Designing a minibinder against a bacterial SCP2 domain

The surface this binder covers, on a bacterial SCP2 domain-containing protein, is a stretch of beta strands bordered by loops. The strands display methionine, alanine and histidine side chains, while the rim offers proline, phenylalanine and several charged groups.

Target sequence: MAQMNSIPEEISQFLTQHSGHLDTIPQIINLAFSGERKPEAWHVRIPGKQIVRGFNKAAPVTVMLPHKTWKKLLKKDDNAMWRKALADGQIHIHGDKTATAAFAALFDKNGVAAAAS

Starting binder, 73 residues: NEEEEEEEGWIEYDLDEPFTEEEIRELRRAAPHVRIRVDEDGKPRVSYDPDHPEDLFRFFRALRRIRRRRRRQ

Predicted complex (target, then binder):
Amino acid sequence: MAQMNSIPEEISQFLTQHSGHLDTIPQIINLAFSGERKPEAWHVRIPGKQIVRGFNKAAPVTVMLPHKTWKKLLKKDDNAMWRKALADGQIHIHGDKTATAAFAALFDKNGVAAAAS
Amino acid sequence: NEEEEEEEGWIEYDLDEPFTEEEIRELRRAAPHVRIRVDEDGKPRVSYDPDHPEDLFRFFRALRRIRRRRRRQ
């Protein structure tokens, strides 16, 4: 039971991991996850953390990745791993240029490797 | 009313790089339900039905093939 999270629970975990910077990204975000079967499409409304099945046309940014990659990145909770997945082409972010840049910048702001000086 | 050919409820975005006509045809074959329009700089504008995300994933797979091929060239 505890090993299996629903997609809404996974999205909530993502939002919690980045909670200090949610005001820097768009208020509506589309998320899509692929697997061996049918892809899953969702959208998120911020603030309020409303997680809704299906894409929303009003969302200025859409983020797509394999579900296995999504789960791995959530477990690691490491911005460097997110940046690597983006650079490797496993994560695709598209939409309005400002909105896509703002979303991708999440993984530059929450760096765990901030200097320990 | 128009024939619903318009993308009522569809999502649009731009690719930041130009694509050749051959590459555009490759993308259209891979993802026939994704609409592609090319601007004056040769950069594609992509429109897709949010209710059918599977075609969008096919589109991205083809896009990655094109980008890998460009790097080997």

The binder meets this surface mainly with its second helix and its first and third strands. All structures and verdicts on binding here are computed predictions, and none has been measured. Mutations are always in the binder, and each mutant is compared with the baseline, the best design up to that point.

1. Q: Tyr13 rests on the target's His94, and Leu56 on its Met64 and His94. What do Y13F and L56A do together? A: The mutant is predicted to bind far better and becomes the baseline. Phe13 keeps His94, while Ala56 touches only Met64. Binder Pro53 gains target Phe55, and binder Asp16 loses its salt bridge to target Lys97. Trimming bulk may let the surfaces settle together, though neither mutation can claim the credit alone.

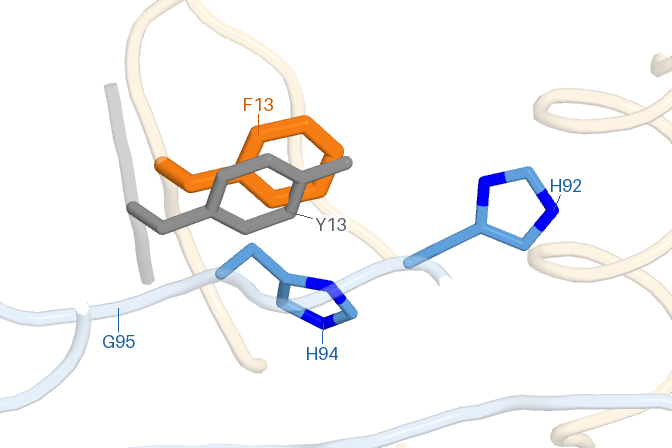
Y13F beside target His92 and His94, with the old side chain gray, the new one orange and target residues blue. In every panel, a dashed line is a polar contact in that particular model; a bond that most other predictions lack is treated as absent in the text.

2. Q: Glu7 lies in a loop with no lasting target contact, and Pro53, in the second helix, touches target Pro39 and Phe55. What follows from E7P and P53L? A: Predicted binding is better, and both mutations are carried forward. Pro7 makes no steady contact and Leu53 keeps only Pro39, so the contacts do not explain the gain.

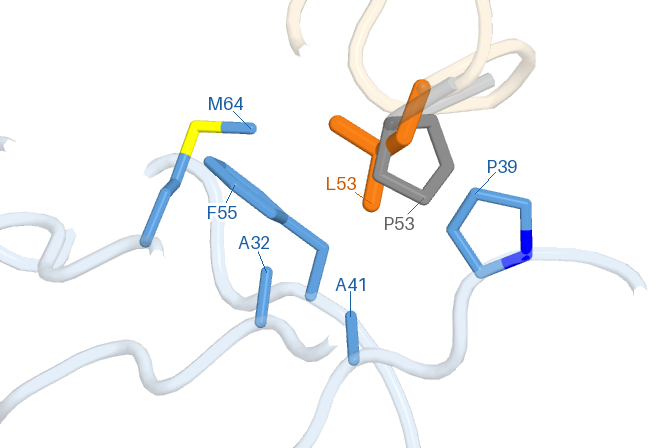
P53L among target Pro39, Ala41 and Phe55.

3. Q: On that helix, Phe57 lies against target Ala32, Phe33, Ser34, Pro39, Met64 and Leu65, and Arg64 against target Asp88 and Gly89. How do F57Q and R64N fare? A: This mutant is predicted to bind far worse. Gln57 only grazes Ser34 and Met64, and Asn64 hardly reaches the old partners. Glutamine probably fills the largely nonpolar patch poorly, and asparagine may be too short.

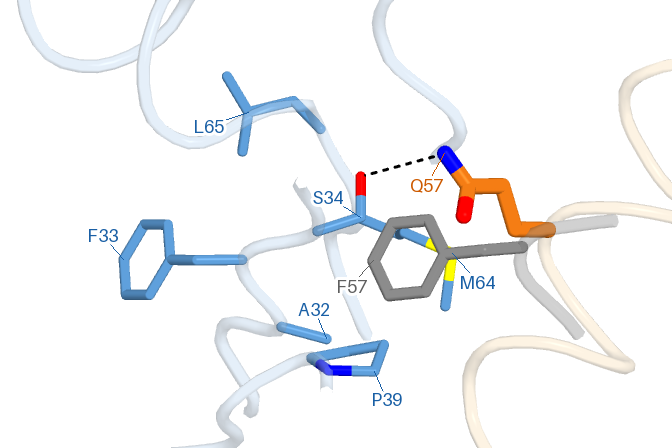
F57Q with target Ala32, Phe33, Ser34, Pro39 and Met64.

4. Q: On the binder's strands, Ile11 touches target Phe55, while Tyr48 leans on target His94 and hydrogen-bonds to it. What about I11L with Y48W? A: The prediction is for far worse binding. Leu11 retains Phe55, and Trp48 spreads over target Phe55, Met64 and His94 without the hydrogen bond. That loss, or crowding by the larger ring, may outweigh the added contact.

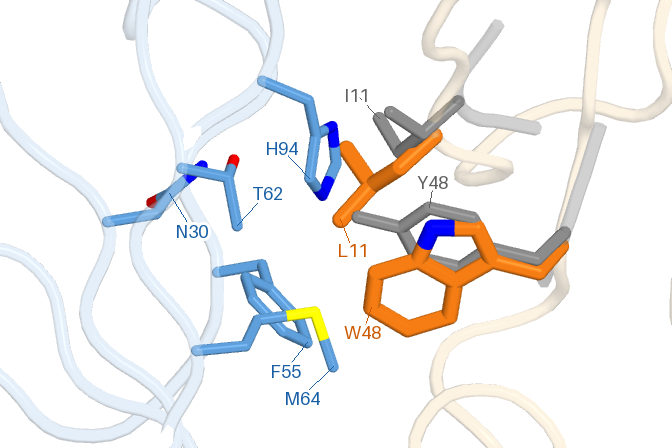
Y48W and I11L near target Phe55, Met64 and His94.

5. Q: Suppose Ile11, against target Phe55, changes along with Glu40, a loop residue off the interface. What comes of I11T and E40K? A: Predicted binding is about the same, so the baseline stands. Thr11 still meets Phe55, and Lys40 finds no partner. A smaller beta-branched side chain apparently suffices at position 11.

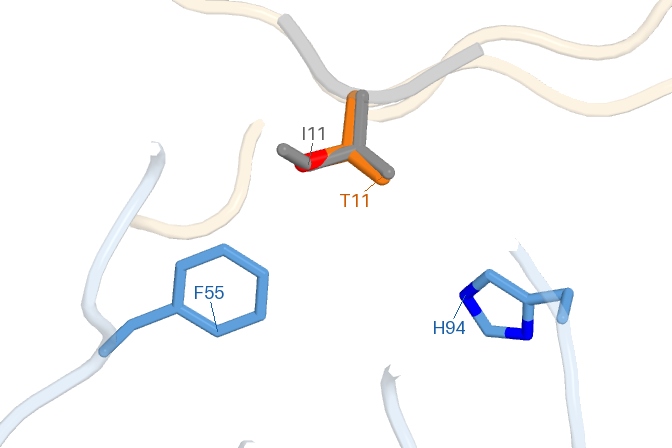
I11T with target Phe55 and His94.

6. Q: Phe13 sits on target His94, and its strand neighbour Asp14 has no regular partner. How does F13Y with D14P compare? A: It is predicted to bind worse. Tyr13 still touches His94, and Pro14 stays free of the target. A hydroxyl at the ring's tip may fit poorly, or proline may disturb the strand; the contacts do not distinguish these.

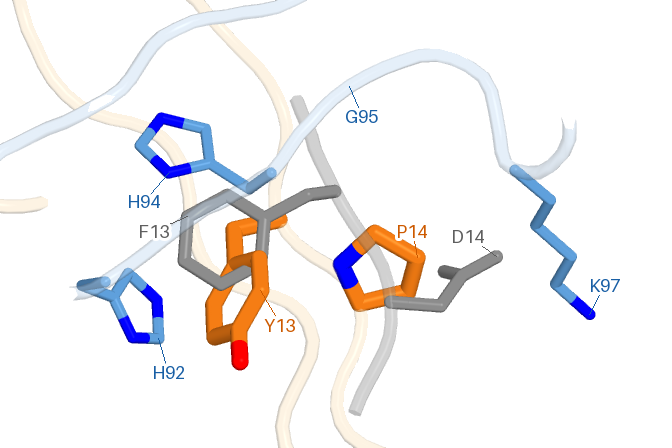
F13Y and D14P near target His92, His94 and Lys97.

7. Q: Ile24, in the first helix, is off the interface, while Glu54, in the second, touches target Pro39. Does shortening both, with I24V and E54D, matter? A: Hardly, as modelled binding is essentially unchanged, and neither is kept. Val24 remains uninvolved, and Asp54 preserves both the Pro39 contact and the negative charge, which is probably enough.

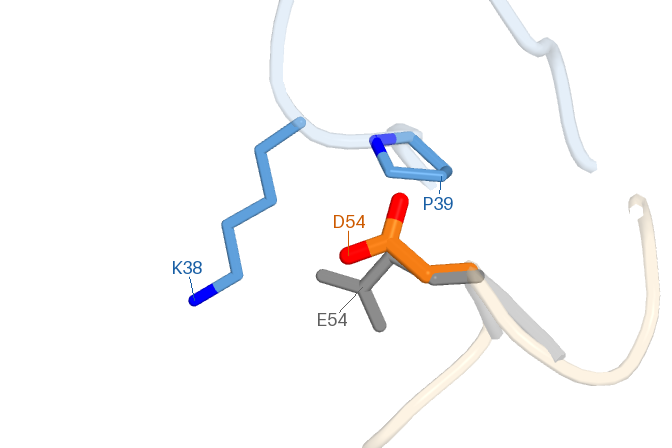
E54D beside target Lys38 and Pro39.

8. Q: Ile11 meets target Phe55, Glu54 meets target Pro39, and Phe57 covers the patch around target Ala32 and Met64. What happens with I11V, E54D and F57K? A: The mutant is predicted to bind far worse, and no reliable arrangement of the complex emerges. Since E54D is tolerated in mutant 7 and I11V is conservative, suspicion falls on placing lysine's charge against a nonpolar patch.

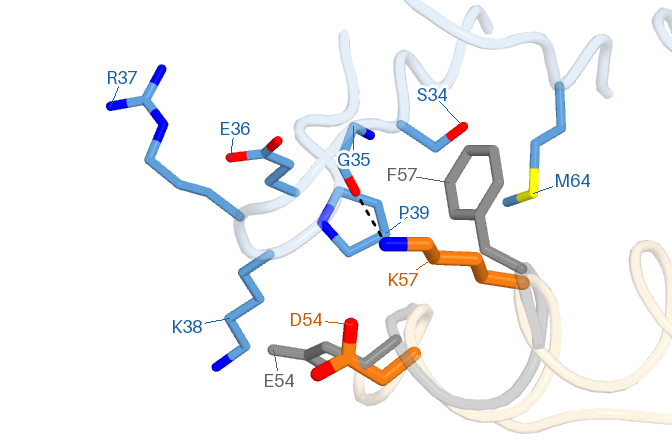
F57K and E54D with target Ser34, Lys38, Pro39 and Met64.

9. Q: Phe13 contacts target His94, and loop residue Asp51 has no settled contact. Where do F13T and D51E lead? A: To about the same predicted binding, which leaves the baseline in place. Thr13 holds on to His94, and Glu51 just brushes target Lys38. Position 13 seems not to require an aromatic ring.

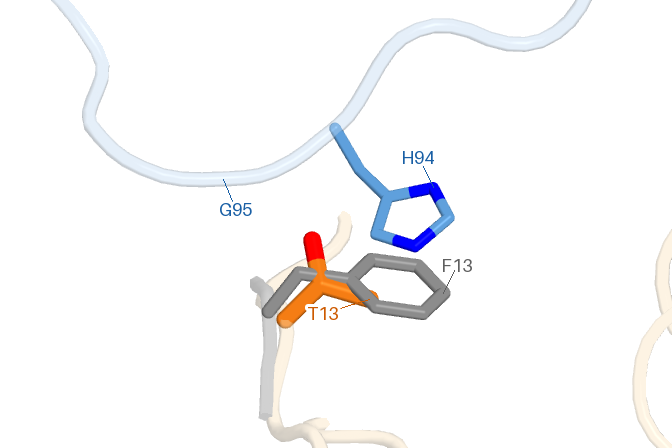
F13T beside target His94 and Gly95.

10. Q: Leu53 and Glu54 both lie against target Pro39. What is the effect of L53I and E54S? A: Binding is predicted to be worse. Both keep Pro39 and Ile53 adds target Ala41 and Phe55, but binder Pro50 loses target Lys57. Isoleucine and serine generally suit helices less well, and removing the negative charge near target Lys38 may also cost something.

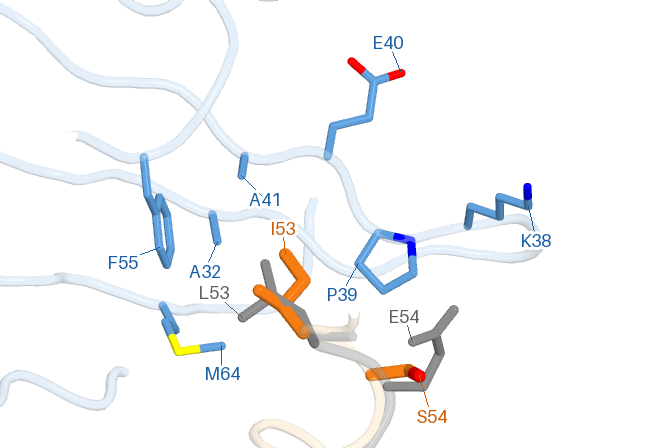
L53I and E54S among target Lys38, Pro39, Ala41 and Phe55.

11. Q: Glu54 touches target Pro39, and Arg64 reaches target Asp88 and Gly89. How does the binder respond to E54K and R64M? A: It is predicted to bind far worse. Lys54 stays on Pro39, while the binder's new methionine keeps Gly89 but loses Asp88. Both changes plausibly spoil the charge match, adding a positive charge near target Lys38 and removing one near Asp88.

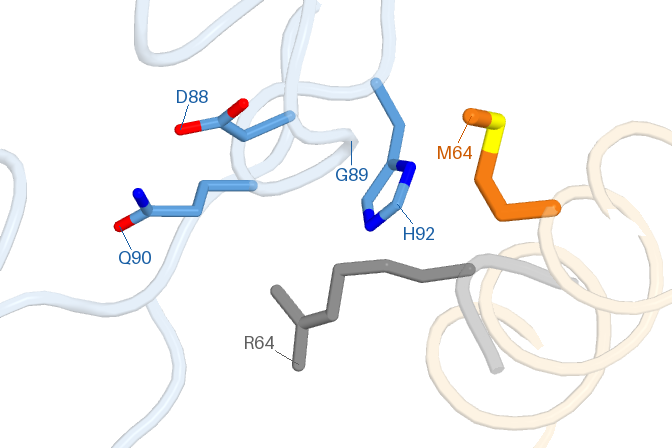
R64M with target Asp88, Gly89 and Gln90.

12. Q: Tyr48 hydrogen-bonds to target His94, and Glu54 rests on target Pro39. What if both become glutamine, through Y48Q and E54Q? A: Far worse binding is predicted. Gln48 loses His94 and only skims target Met64, Gln54 keeps Pro39, and binder Arg64 slips off target Gly89. Losing tyrosine's ring and hydrogen bond is a likely cause, though the missing charge may contribute.

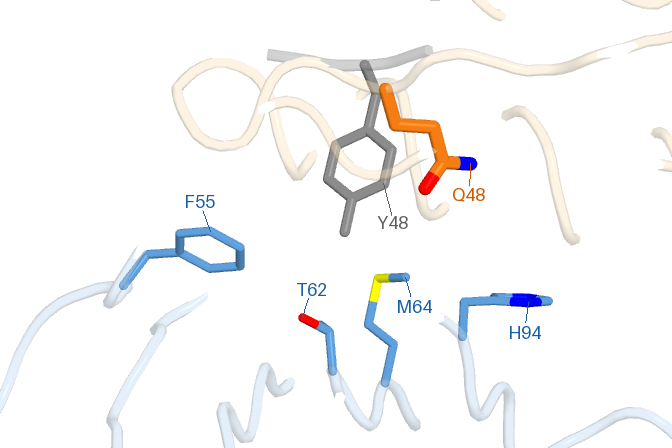
Y48Q among target Phe55, Thr62, Met64 and His94.

13. Q: Phe57 covers the patch around target Ala32, and Phe60, a helical turn along, touches target Met64, His92 and His94. What do F57M and F60I bring? A: Little change in predicted binding, and the baseline stays. Met57 keeps every old partner except Leu65, Ile60 touches only His92, and binder Tyr48 adds target Phe55 and Met64. Flexible, nonpolar methionine appears able to stand in for the ring.

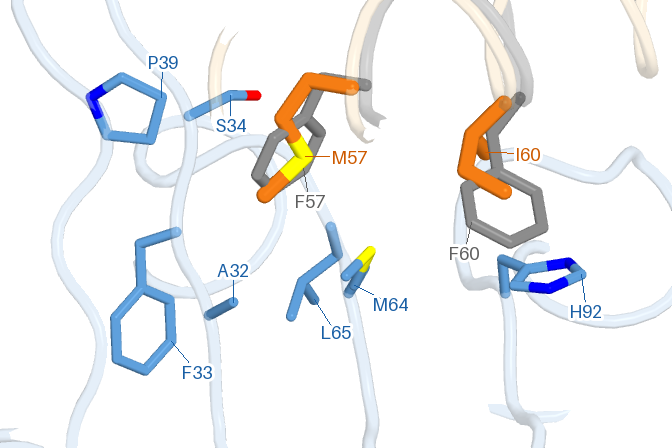
F57M and F60I with target Ala32, Pro39, Met64 and His92.

14. Q: Ile11 contacts target Phe55, Tyr48 target His94, and Phe57 its usual patch. How do I11G, Y48T and F57M combine? A: The mutant is expected to bind far worse, and its position on the target is too uncertain to assign contacts. With methionine tolerated in mutant 13, the likelier cause is the bulk stripped from the two strand positions.

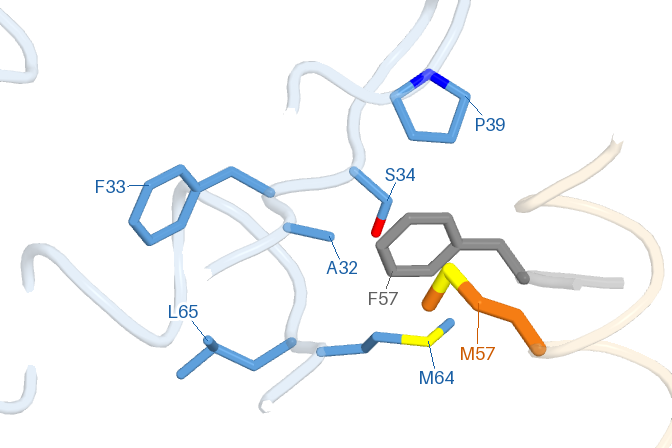
F57M against target Ala32, Phe33, Ser34, Pro39 and Met64.

15. Q: Neither Asp14, in the first strand, nor His33, in a loop, consistently touches the target. What results from D14P and H33N? A: Predicted binding stays roughly level, and neither is adopted. Pro14 grazes target Gly95, and Asn33 stays out of contact. Proline seems tolerable here, which points to F13Y as the liability in mutant 6.

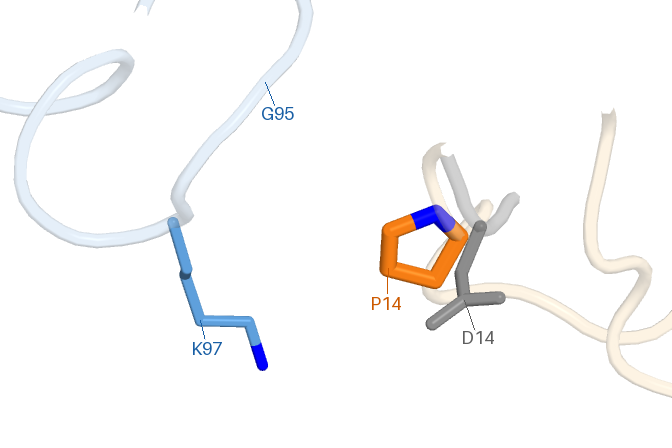
D14P near target Gly95 and Lys97.

16. Q: Asp14 has no steady partner, loop residue Pro50 lies on target Phe55 and Lys57, and Glu54 on target Pro39. What of D14R, P50E and E54L? A: Together they are predicted to make binding worse. Arg14 stays free and Leu54 keeps Pro39, while Glu50 touches target Ala41 and Gly54 and hydrogen-bonds to the Phe55 backbone. These gains may not repay the loss of proline's rigidity or of the charge at binder position 54.

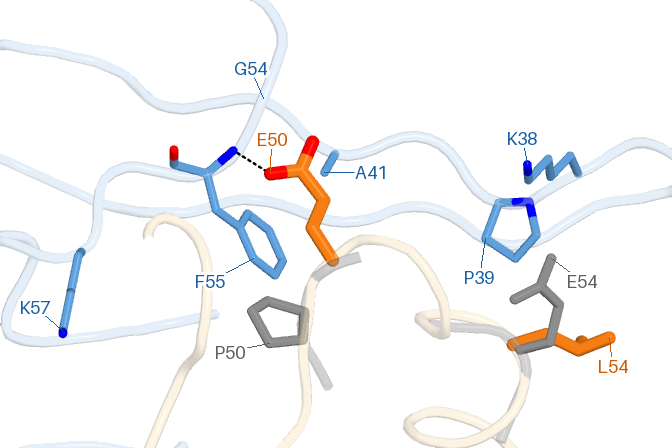
P50E and E54L among target Pro39, Ala41, Gly54, Phe55 and Lys57.

17. Q: Phe13 meets target His94, and Arg64 meets target Asp88 and Gly89. How do F13R and R64I turn out? A: This pair is predicted to bind far worse. Arg13 keeps His94, while Ile64 retains only Gly89. The weakened hold on Asp88 echoes mutants 3 and 11, although the new charge at position 13 could share the blame.

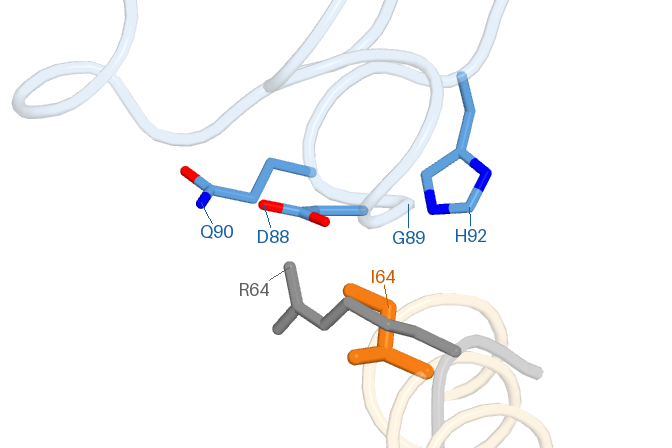
R64I with target Asp88, Gly89 and Gln90.

18. Q: Phe13 and Tyr48 both touch target His94, the latter with a hydrogen bond, and Phe57 covers the patch around target Ala32. What do F13V, Y48F and F57W yield? A: Computed binding is far worse, with no dependable placement of the binder. Phenylalanine cannot make tyrosine's hydrogen bond and tryptophan may overfill the patch, but the effects cannot be separated.

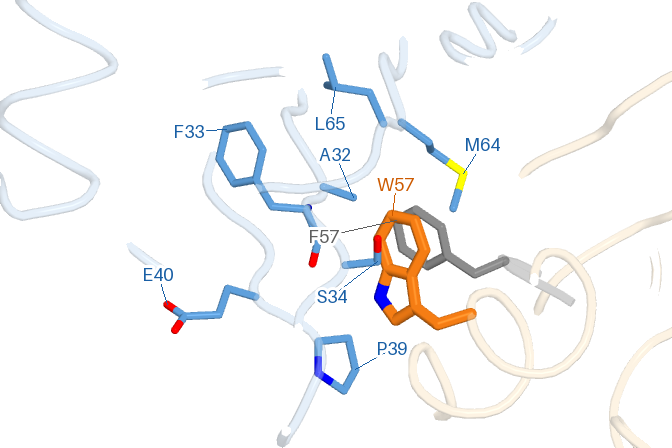
F57W with target Ala32, Phe33, Ser34, Pro39 and Met64.

19. Q: Glu3, in a loop, and Glu12, in the first strand, lack steady contacts, while Phe60 touches target Met64, His92 and His94. What happens with E3N, E12S and F60L? A: The mutant is predicted to bind better and becomes the baseline. Leu60 keeps Met64 and His92 but leaves His94, and Asn3 and Ser12 stay off the interface. Leucine may fit more easily, though the contacts do not reveal which mutation helps.

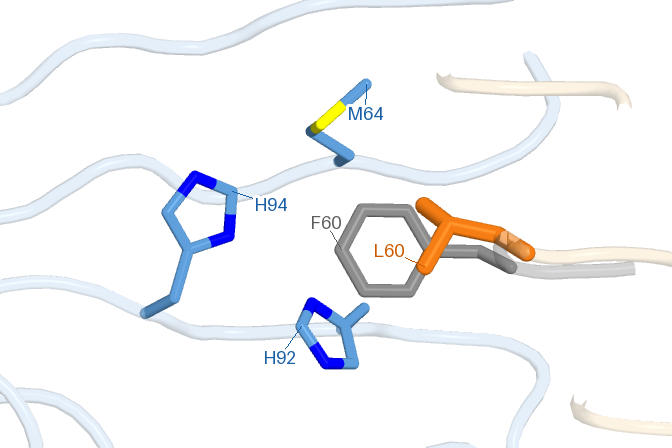
F60L beside target Met64, His92 and His94.

The best design overall is mutant 19, which carries E3N, E7P, E12S, Y13F, P53L, L56A and F60L. It is predicted to bind far better than the starting binder, with a confidently modelled interface.

Final sequence: NENEEEPEGWISFDLDEPFTEEEIRELRRAAPHVRIRVDEDGKPRVSYDPDHLEDAFRFLRALRRIRRRRRRQ

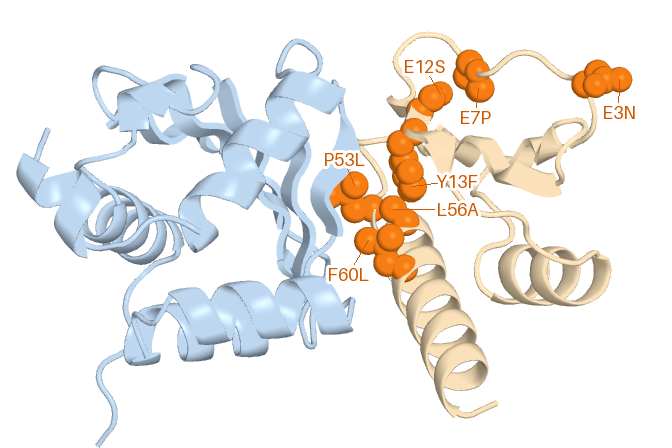
The final complex, with the target pale blue, the binder pale orange and side chains that differ from the start as orange spheres.

What, then, does this target want? The predictions favor a large nonpolar side chain at binder position 57, phenylalanine or perhaps methionine, over the patch around target Ala32, Pro39 and Met64. They also favor tyrosine at position 48, hydrogen-bonded to target His94. At the rim they prefer an acidic residue at 54 and arginine at 64, although the evidence comes from combined mutations. In the final model, binder Glu54 forms a salt bridge with target Lys38, and binder Arg64 and Arg71 hydrogen-bond to the backbones of target Asp88 and Ala87, respectively.

Around these anchors, the favored binder sets Ile11 and Pro50 on target Phe55, Phe13 on target His92 and His94, Leu53 on target Pro39, and Leu60 on target Met64 and His92, with a small alanine at 56. Threonine appears acceptable at 11 or 13. The predictions argue against polar or charged residues at 57, tryptophan at 48 or 57, tyrosine at 13, and giving up Tyr48 or either rim charge. Extra contacts alone are a poor guide, since several mutants gain them and are still predicted to bind worse.